# Reading a minibinder's interface with biotin carboxyl carrier protein

The target, bacterial biotin carboxyl carrier protein of acetyl-CoA carboxylase: MNLEEIEKLMKLLENSTLSYLEIEENGIKIKLDKNSGVREVSKPNVDETTNSLPKEVVNAPVGKEITAPLVGTFHQAPYKDAKPFVEVGQKVKKGQKLCIVEAMKVMNEITSPYDGTILEIKVKENDVVEFGKTLFIIGD

The starting design, a 68-residue minibinder: SSEEEEEDEEEEEEEEERLARVYNRLYRLYMRLRNDPNASPRLRRIVMRRFRRYQRRVLRFIRRRRAQ

Predicted starting complex, target first:
Amino acid sequence: MNLEEIEKLMKLLENSTLSYLEIEENGIKIKLDKNSGVREVSKPNVDETTNSLPKEVVNAPVGKEITAPLVGTFHQAPYKDAKPFVEVGQKVKKGQKLCIVEAMKVMNEITSPYDGTILEIKVKENDVVEFGKTLFIIGD
Amino acid sequence: SSEEEEEDEEEEEEEEERLARVYNRLYRLYMRLRNDPNASPRLRRIVMRRFRRYQRRVLRFIRRRRAQ
Repeated sequence: MNLEEIEKLMKLLENSTLSYLEIEENGIKIKLDKNSGVREVSKPNVDETTNSLPKEVVNAPVGKEITAPLVGTFHQAPYKDAKPFVEVGQKVKKGQKLCIVEAMKVMNEITSPYDGTILEIKVKENDVVEFGKTLFIIGD
Repeated sequence: SSEEEEEDEEEEEEEEERLARVYNRLYRLYMRLRNDPNASPRLRRIVMRRFRRYQRRVLRFIRRRRAQ
């Protein structure tokens, strides 16, 4: 699959509001194999191709983002006055509890999908967060 | 008077609990479908559409409670 088709798909996704599918499929179409070797083919070859990728893509933050998987109220600790689950500078492991997002009195624990170090906490206790809001930046 | 106020609070709590149950159930289903590579694209779309609609309701509810 070539870059022109990828750009077309990106434009269609931009016009629709299905960006979350885009992330889930994060190159699933690319992974699905647009080039048979699917993911492999893309990387080594080539391509200096062009600067199409870097031209418009927003630079990611310095680390990986951990985003809210649901709407709710952000809590940094299991209850008022408790010690926060994590702090900036703290190392965390995949599966470690980072915070709670309380949706209508139901406490949903949010865990880290990565090993790493908390570089930034982008929300404060009692902030209302929407689906996809960045909560943490985590680095290696 | 006070009985009426208690009754109104009970009804609001029941609606809140129902909204919470539905929303959190949709959340769990969404997460399960996200983690399942074999999940039907149609089912994912249906669940996400409902999940998005409930997200707005939940957000309005949270904001309303804060304004009180």

The site is made of target strands and loops. Pro69, Leu70, Val71, Met104 and Phe131 offer nonpolar surface, while Lys105 and Glu130 carry charges. The binder lays two helices across this patch.

All structures and changes in binding described here are computed, and none has been checked by experiment. Each candidate is made from the current lead, at first the starting design, and compared with it.

## 1. R66N

Binder Arg66, at the end of helix 2, rests on target Val128 and hydrogen-bonds to the backbone of target Asn126. What happens with asparagine there?

Predicted binding is about the same. Asn66 loses the hydrogen bond and only grazes Val128, suggesting that these contacts add little.

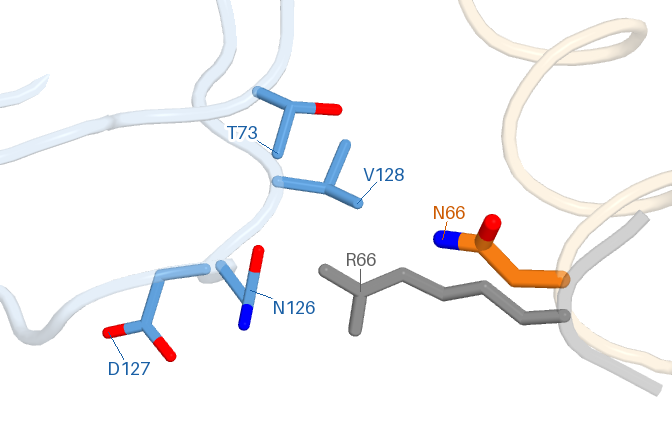
R66N, with the old side chain in gray, the new one in orange and target Thr73, Asn126, Asp127 and Val128 in blue. The close-ups each come from a single predicted structure, whose polar contacts are dashed; the text counts only contacts that most of the models share.

## 2. R66S

What if serine, smaller still, replaces the binder arginine that reaches target Asn126 and Val128?

This candidate is predicted to bind about as well as the current lead. Ser66 has no lasting contact with the target, so the helix tip appears dispensable as an anchor.

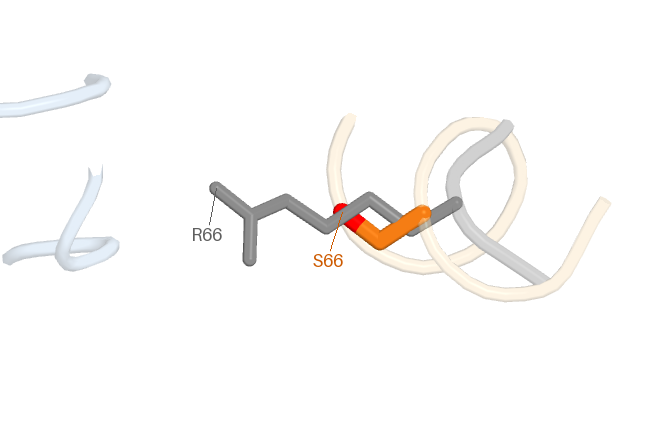
R66S, with the old binder overlaid on the new pose.

## 3. R65Y

Binder Arg65, on helix 2, holds its positive charge near that of target Lys105. How does uncharged tyrosine fare?

The mutation is computed to be neutral. Tyr65 finds no stable partner on the target. Any repulsion it relieves is probably mild, since flexible charged side chains can move apart.

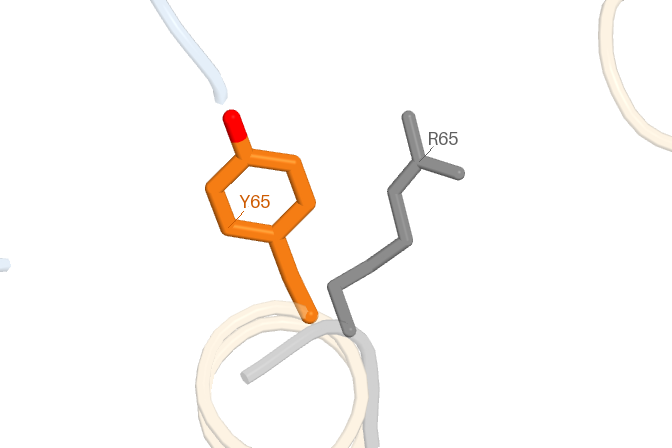
R65Y, with the earlier binder superposed on the new pose.

## 4. M48E

Binder Met48, on helix 2, lies against target Phe131. What does glutamate do in its place?

Predicted binding hardly changes. Glu48 does not keep the Phe131 contact, and binder Glu16 leaves target Met104. Methionine's contribution seems minor, perhaps because other binder residues also cover the Phe131 ring.

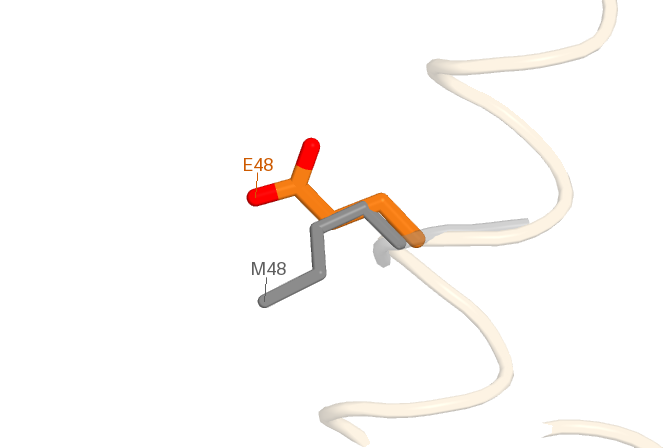
M48E, with the old binder aligned to the new pose.

## 5. V58W

Binder Val58, on helix 2, sits against target Met104. How does the interface respond to tryptophan?

The candidate is expected to be a much weaker binder. No reliable arrangement of the complex emerges, so its contacts cannot be described. A plausible reason is that the large indole ring cannot fit where compact valine does.

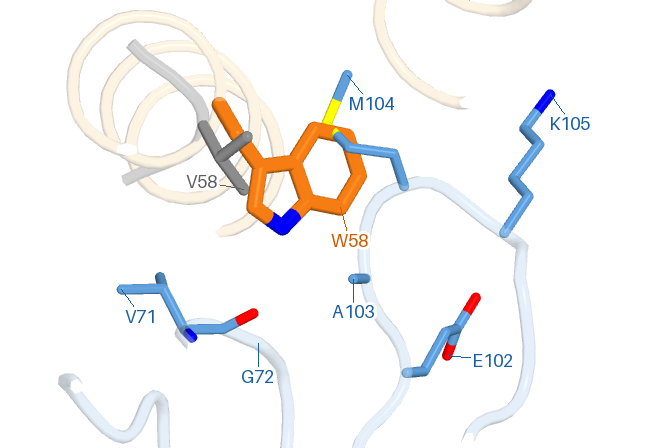
V58W placed on the earlier design's pose, near target Val71, Gly72, Ala103, Met104 and Lys105.

## 6. R44W

Binder Arg44, on helix 2, has no persistent contact with the target. What does tryptophan do here?

Predicted binding stays level. Trp44 does not engage the target either, which likely explains the tolerance. The pose shifts, and binder Glu16 loses its salt bridge to target Lys105 at no evident cost.

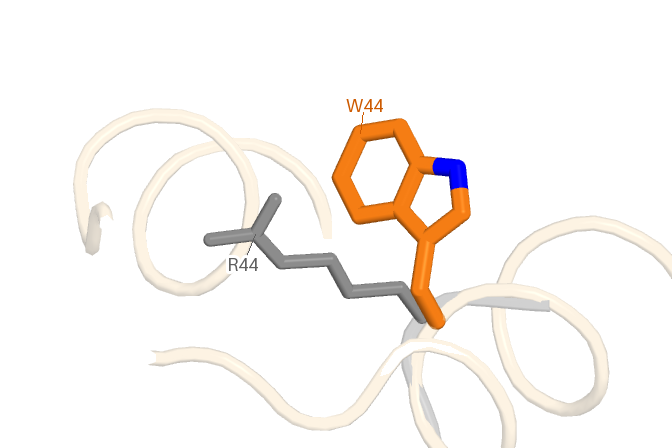
R44W, with the previous binder overlaid on the new pose.

## 7. R52T

Binder Arg52, also on helix 2, has no regular partner on the target. Does a change to threonine matter?

The candidate is an equally good predicted binder, or nearly so. Thr52 stays out of the interface. Binder Arg65 moves away from target Lys105, again suggesting that this pairing of like charges matters little.

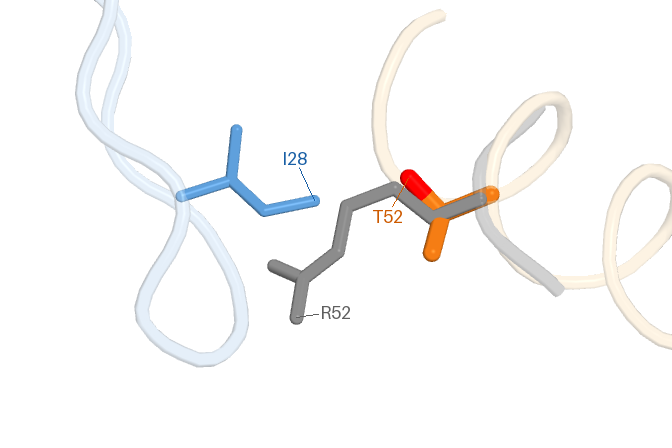
R52T near target Ile28, with the old binder superposed on the new pose.

## 8. N24A

Binder Asn24, on helix 1, touches target Val106 and hydrogen-bonds to target Asn108 and the Ala103 backbone. What follows from substituting alanine?

Predicted binding is weaker. Ala24 only brushes Val106, and the salt bridge from binder Glu16 to target Lys105 also goes. Alanine suits a helix, but its methyl group cannot hydrogen-bond to the target's strand and fills less space, the likely sources of the loss.

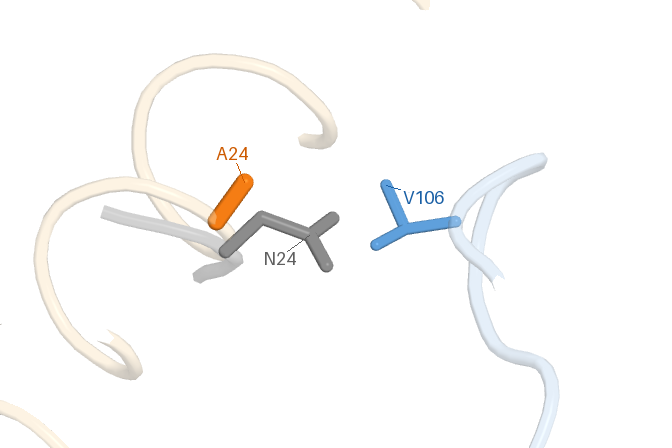
N24A beside target Val106, with the old binder overlaid on the new pose.

## 9. Y27Q

The ring of binder Tyr27, on helix 1, covers target Pro69, Leu70 and Asn108. How does glutamine compare?

This candidate is predicted to bind far worse. Gln27 hydrogen-bonds to Asn108 but gives up the ring's packing. Binder Tyr23 trades Leu70 for target Met104, and binder Asn24 loses its bond to Asn108. New contacts from helix 2 apparently cannot make up for a broad aromatic face on this nonpolar loop.

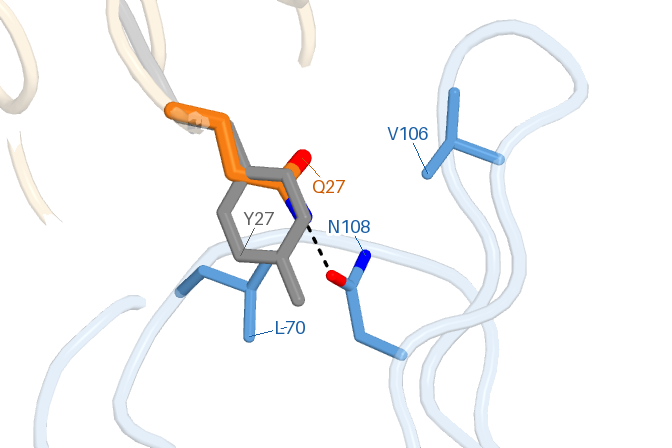
Y27Q with target Leu70, Val106 and Asn108, the old binder aligned to the new pose.

## 10. F61L

Binder Phe61, on helix 2, leans on target Met104. What is the effect of leucine?

Predicted binding is essentially unchanged. Leu61 still meets Met104, and binder Tyr23 joins it, while binder Glu16 lets go of target Met104 and Lys105. A nonpolar side chain seems sufficient here, with or without a ring.

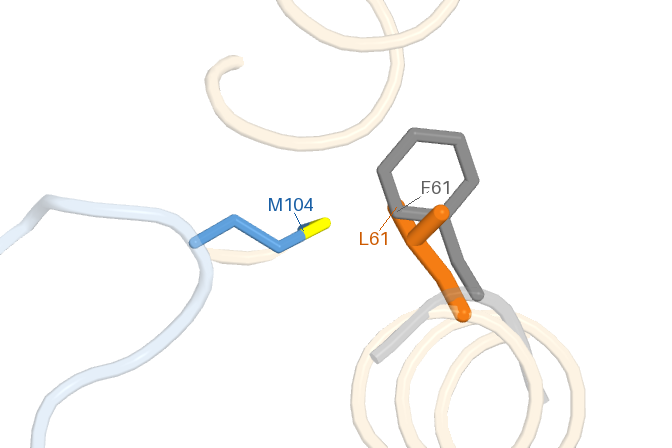
F61L beside target Met104, with the earlier binder overlaid on the new pose.

## 11. N24H

Binder Asn24 links helix 1 to target Ala103, Val106 and Asn108. What happens with histidine?

The candidate is a better predicted binder and becomes the current lead. His24 keeps the hydrogen bond to the Ala103 backbone and presses against both Ala103 and Val106. The bond to Asn108 is lost, as is binder Glu16's salt bridge. The imidazole ring probably helps by combining hydrogen bonding with a flat packing surface, neither of which alanine offers.

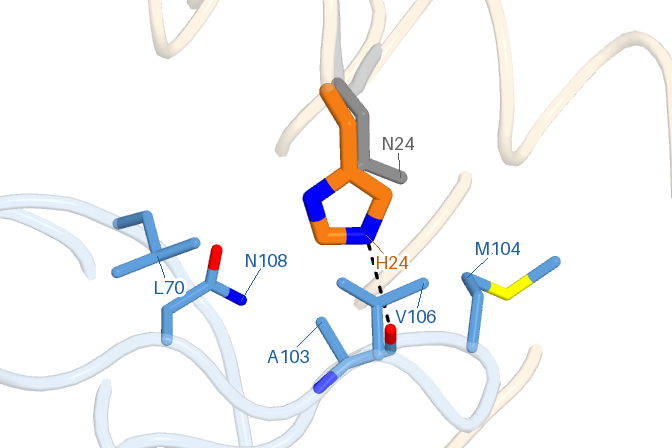
N24H among target Leu70, Ala103, Met104, Val106 and Asn108, with the old binder superposed on the new pose.

## 12. R63G

In the current lead, now carrying His24, Arg63 on helix 2 forms a salt bridge with target Glu130. What does glycine change?

The mutation is computed to be unfavorable. Gly63 cannot reach the target, and binder Gln55 slips off target Phe131. The missing charge pair is a likely cause, though glycine may also loosen the helix.

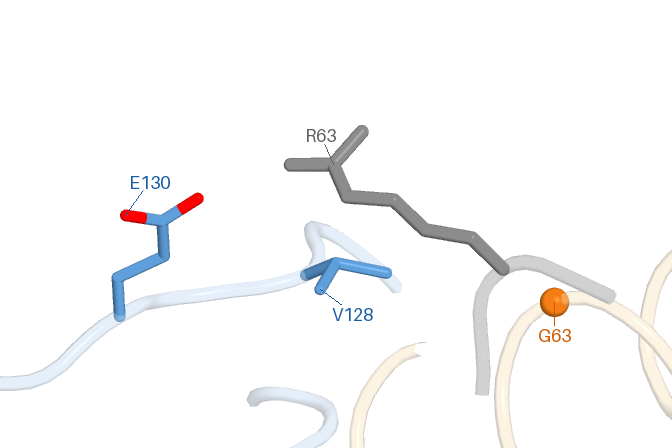
R63G with target Val128 and Glu130.

## 13. R45M

Binder Arg45, on helix 2, makes no sustained target contact. How does methionine fare?

Predicted binding is much as before. Met45 also stays clear of the target. In the shifted pose, binder Leu29 meets target Met10, a contact that seems to add little.

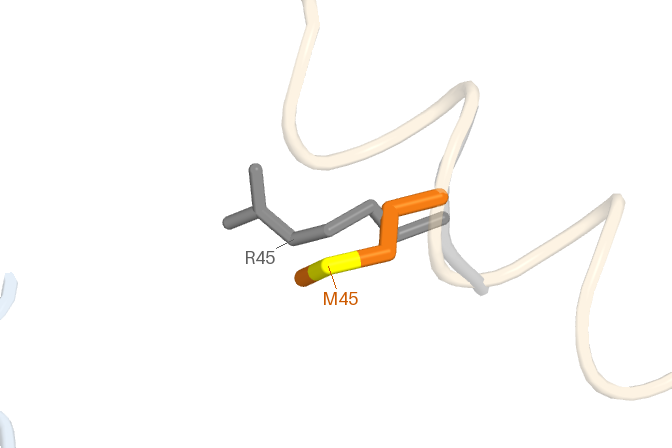
R45M, with the old binder aligned to the new pose.

## 14. V58E

What if binder Val58, the helix 2 neighbor of target Met104, becomes glutamate?

The candidate is a poorer predicted binder. Glu58 touches target Val71 and Met104 and hydrogen-bonds to the Met104 backbone. Helix 1 gains contacts too, but binder Phe51 loses target Phe131 and binder Phe61 loses Met104. Burying a charge and displacing these rings probably outweigh the gains. Taken with V58W, this points to a position suited to something compact and nonpolar.

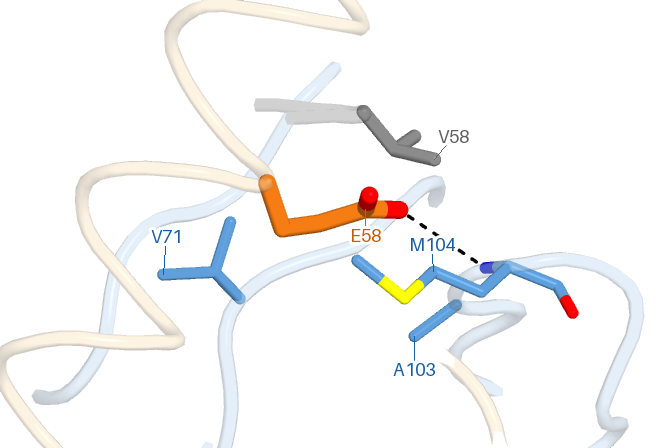
V58E with target Val71, Ala103 and Met104.

## 15. Y23V

Binder Tyr23, on helix 1, nestles against target Leu70 and Ala103 and hydrogen-bonds to the target's Val71 backbone. How does valine compare?

It is predicted to bind worse. Val23 has no consistent target contact, and binder Tyr27 loses target Asn108. Binder Gln55 takes over the bond to Val71, apparently without enough compensation. Valine is probably too short to span the gap that tyrosine's ring and hydroxyl bridge.

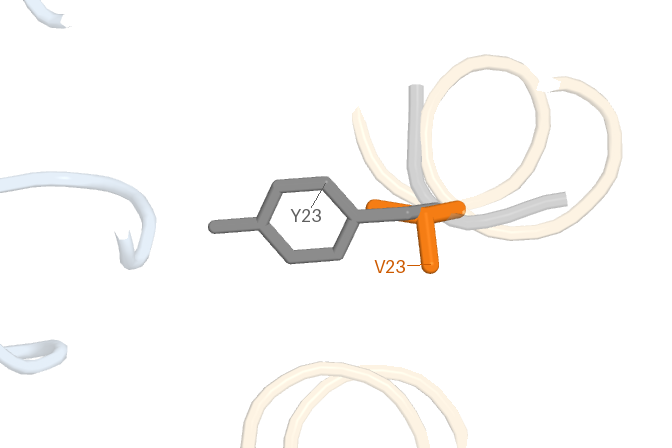
Y23V, with the previous binder overlaid on the new pose.

## 16. Q55G

Binder Gln55, on helix 2, contacts target Val71 and Phe131. What happens when glycine removes the side chain?

Predicted binding is stronger, and this candidate, with both N24H and Q55G, becomes the current lead. Gly55 only skims Val71, while binder Arg52 settles onto Phe131. The contacts do not fully explain the gain. Perhaps removing a polar side chain lets the helix seat more comfortably on this nonpolar surface.

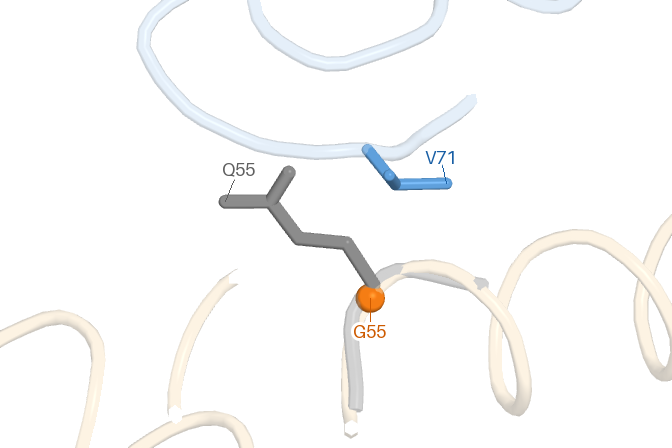
Q55G beside target Val71, with the old binder superposed on the new pose.

## 17. R52L

Binder Arg52 now reaches from helix 2 to target Phe131. What does leucine do there?

The mutation is computed to be about neutral and is not kept. Leu52 maintains the Phe131 contact, while binder Tyr27 loses target Asn108. The hydrocarbon part of arginine may already supply what leucine offers.

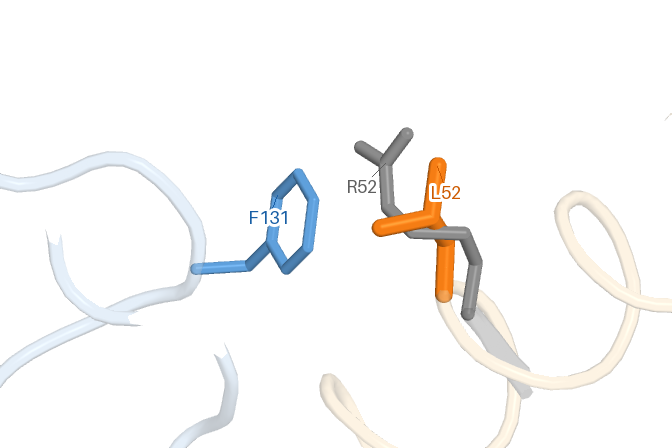
R52L beside target Phe131, with the old binder aligned to the new pose.

## 18. I62W

Binder Ile62, on helix 2, fits against target Gly72 and Val128. How does tryptophan fare?

The candidate is expected to be a far weaker binder. Trp62 makes only glancing contact with target Thr73. Binder Leu19 and Phe61 both leave target Met104, and binder Arg66 loses its bond to target Asn126. The bulky ring probably pries the binder away from a close-fitting surface.

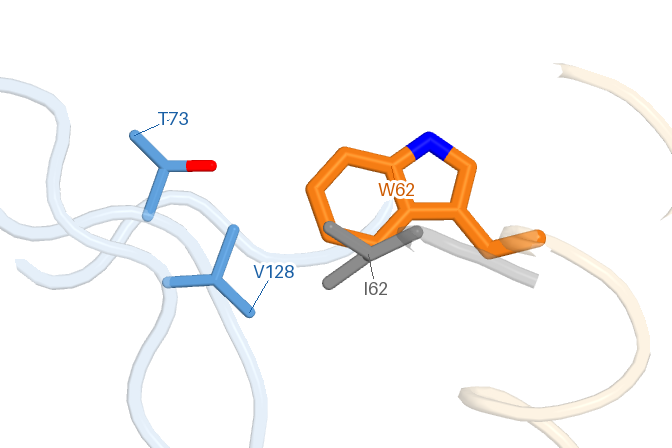
I62W with target Thr73 and Val128, the earlier binder overlaid on the new pose.

## 19. R42L

Binder Arg42, early in helix 2, has no stable target contact. What is the effect of leucine?

Predicted binding is about the same, and the current lead stands. Leu42 reaches target Leu32, but this nonpolar contact may be too peripheral to matter.

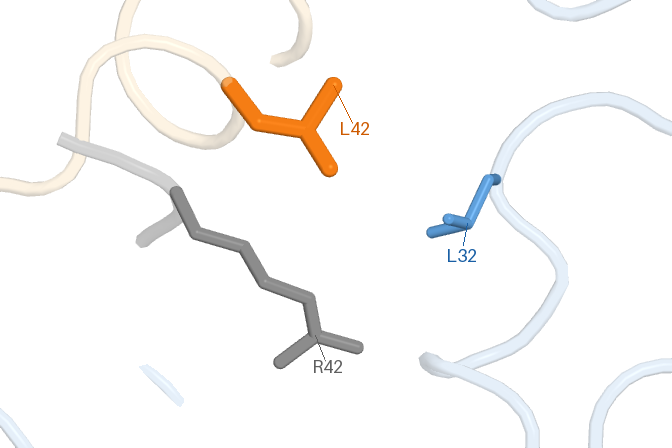
R42L with target Leu32.

## What this target wants from a binder

The best design carries N24H and Q55G and is predicted to bind far better than the starting design.

Its sequence: SSEEEEEDEEEEEEEEERLARVYHRLYRLYMRLRNDPNASPRLRRIVMRRFRRYGRRVLRFIRRRRAQ

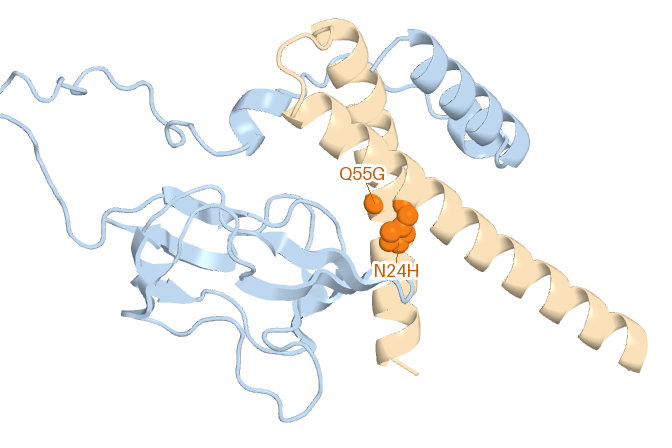
The final complex, with the target in pale blue, the binder in pale orange and the N24H and Q55G sites marked by orange spheres.

In this confidently modelled interface, helix 1 presents a cluster of rings. The predictions favor tyrosine at binder positions 23 and 27, together covering the target's Pro69–Val71 loop, and histidine at 24, against target Ala103 and Val106. Tyr23 and His24 each combine packing with a hydrogen bond to the target's backbone. The smaller replacements tried at these three positions all weaken predicted binding.

On helix 2, the predictions favor a close fit: glycine over glutamine at 55, and modest, branched, nonpolar side chains at 58 and 62, facing target Val71, Met104, Gly72 and Val128. They also favor keeping Arg63 opposite target Glu130. They argue against tryptophan at 58 or 62, a negative charge at 58 and glycine at 63. Position 61 accepts either phenylalanine or leucine against target Met104.

Binder positions 42, 44, 45, 48, 52, 65 and 66 tolerate the mutations tried, and the salt bridge to target Lys105 appears optional. Extra contacts alone do not ensure stronger predicted binding. The predictions favor side chains whose size and polarity match the center of the site.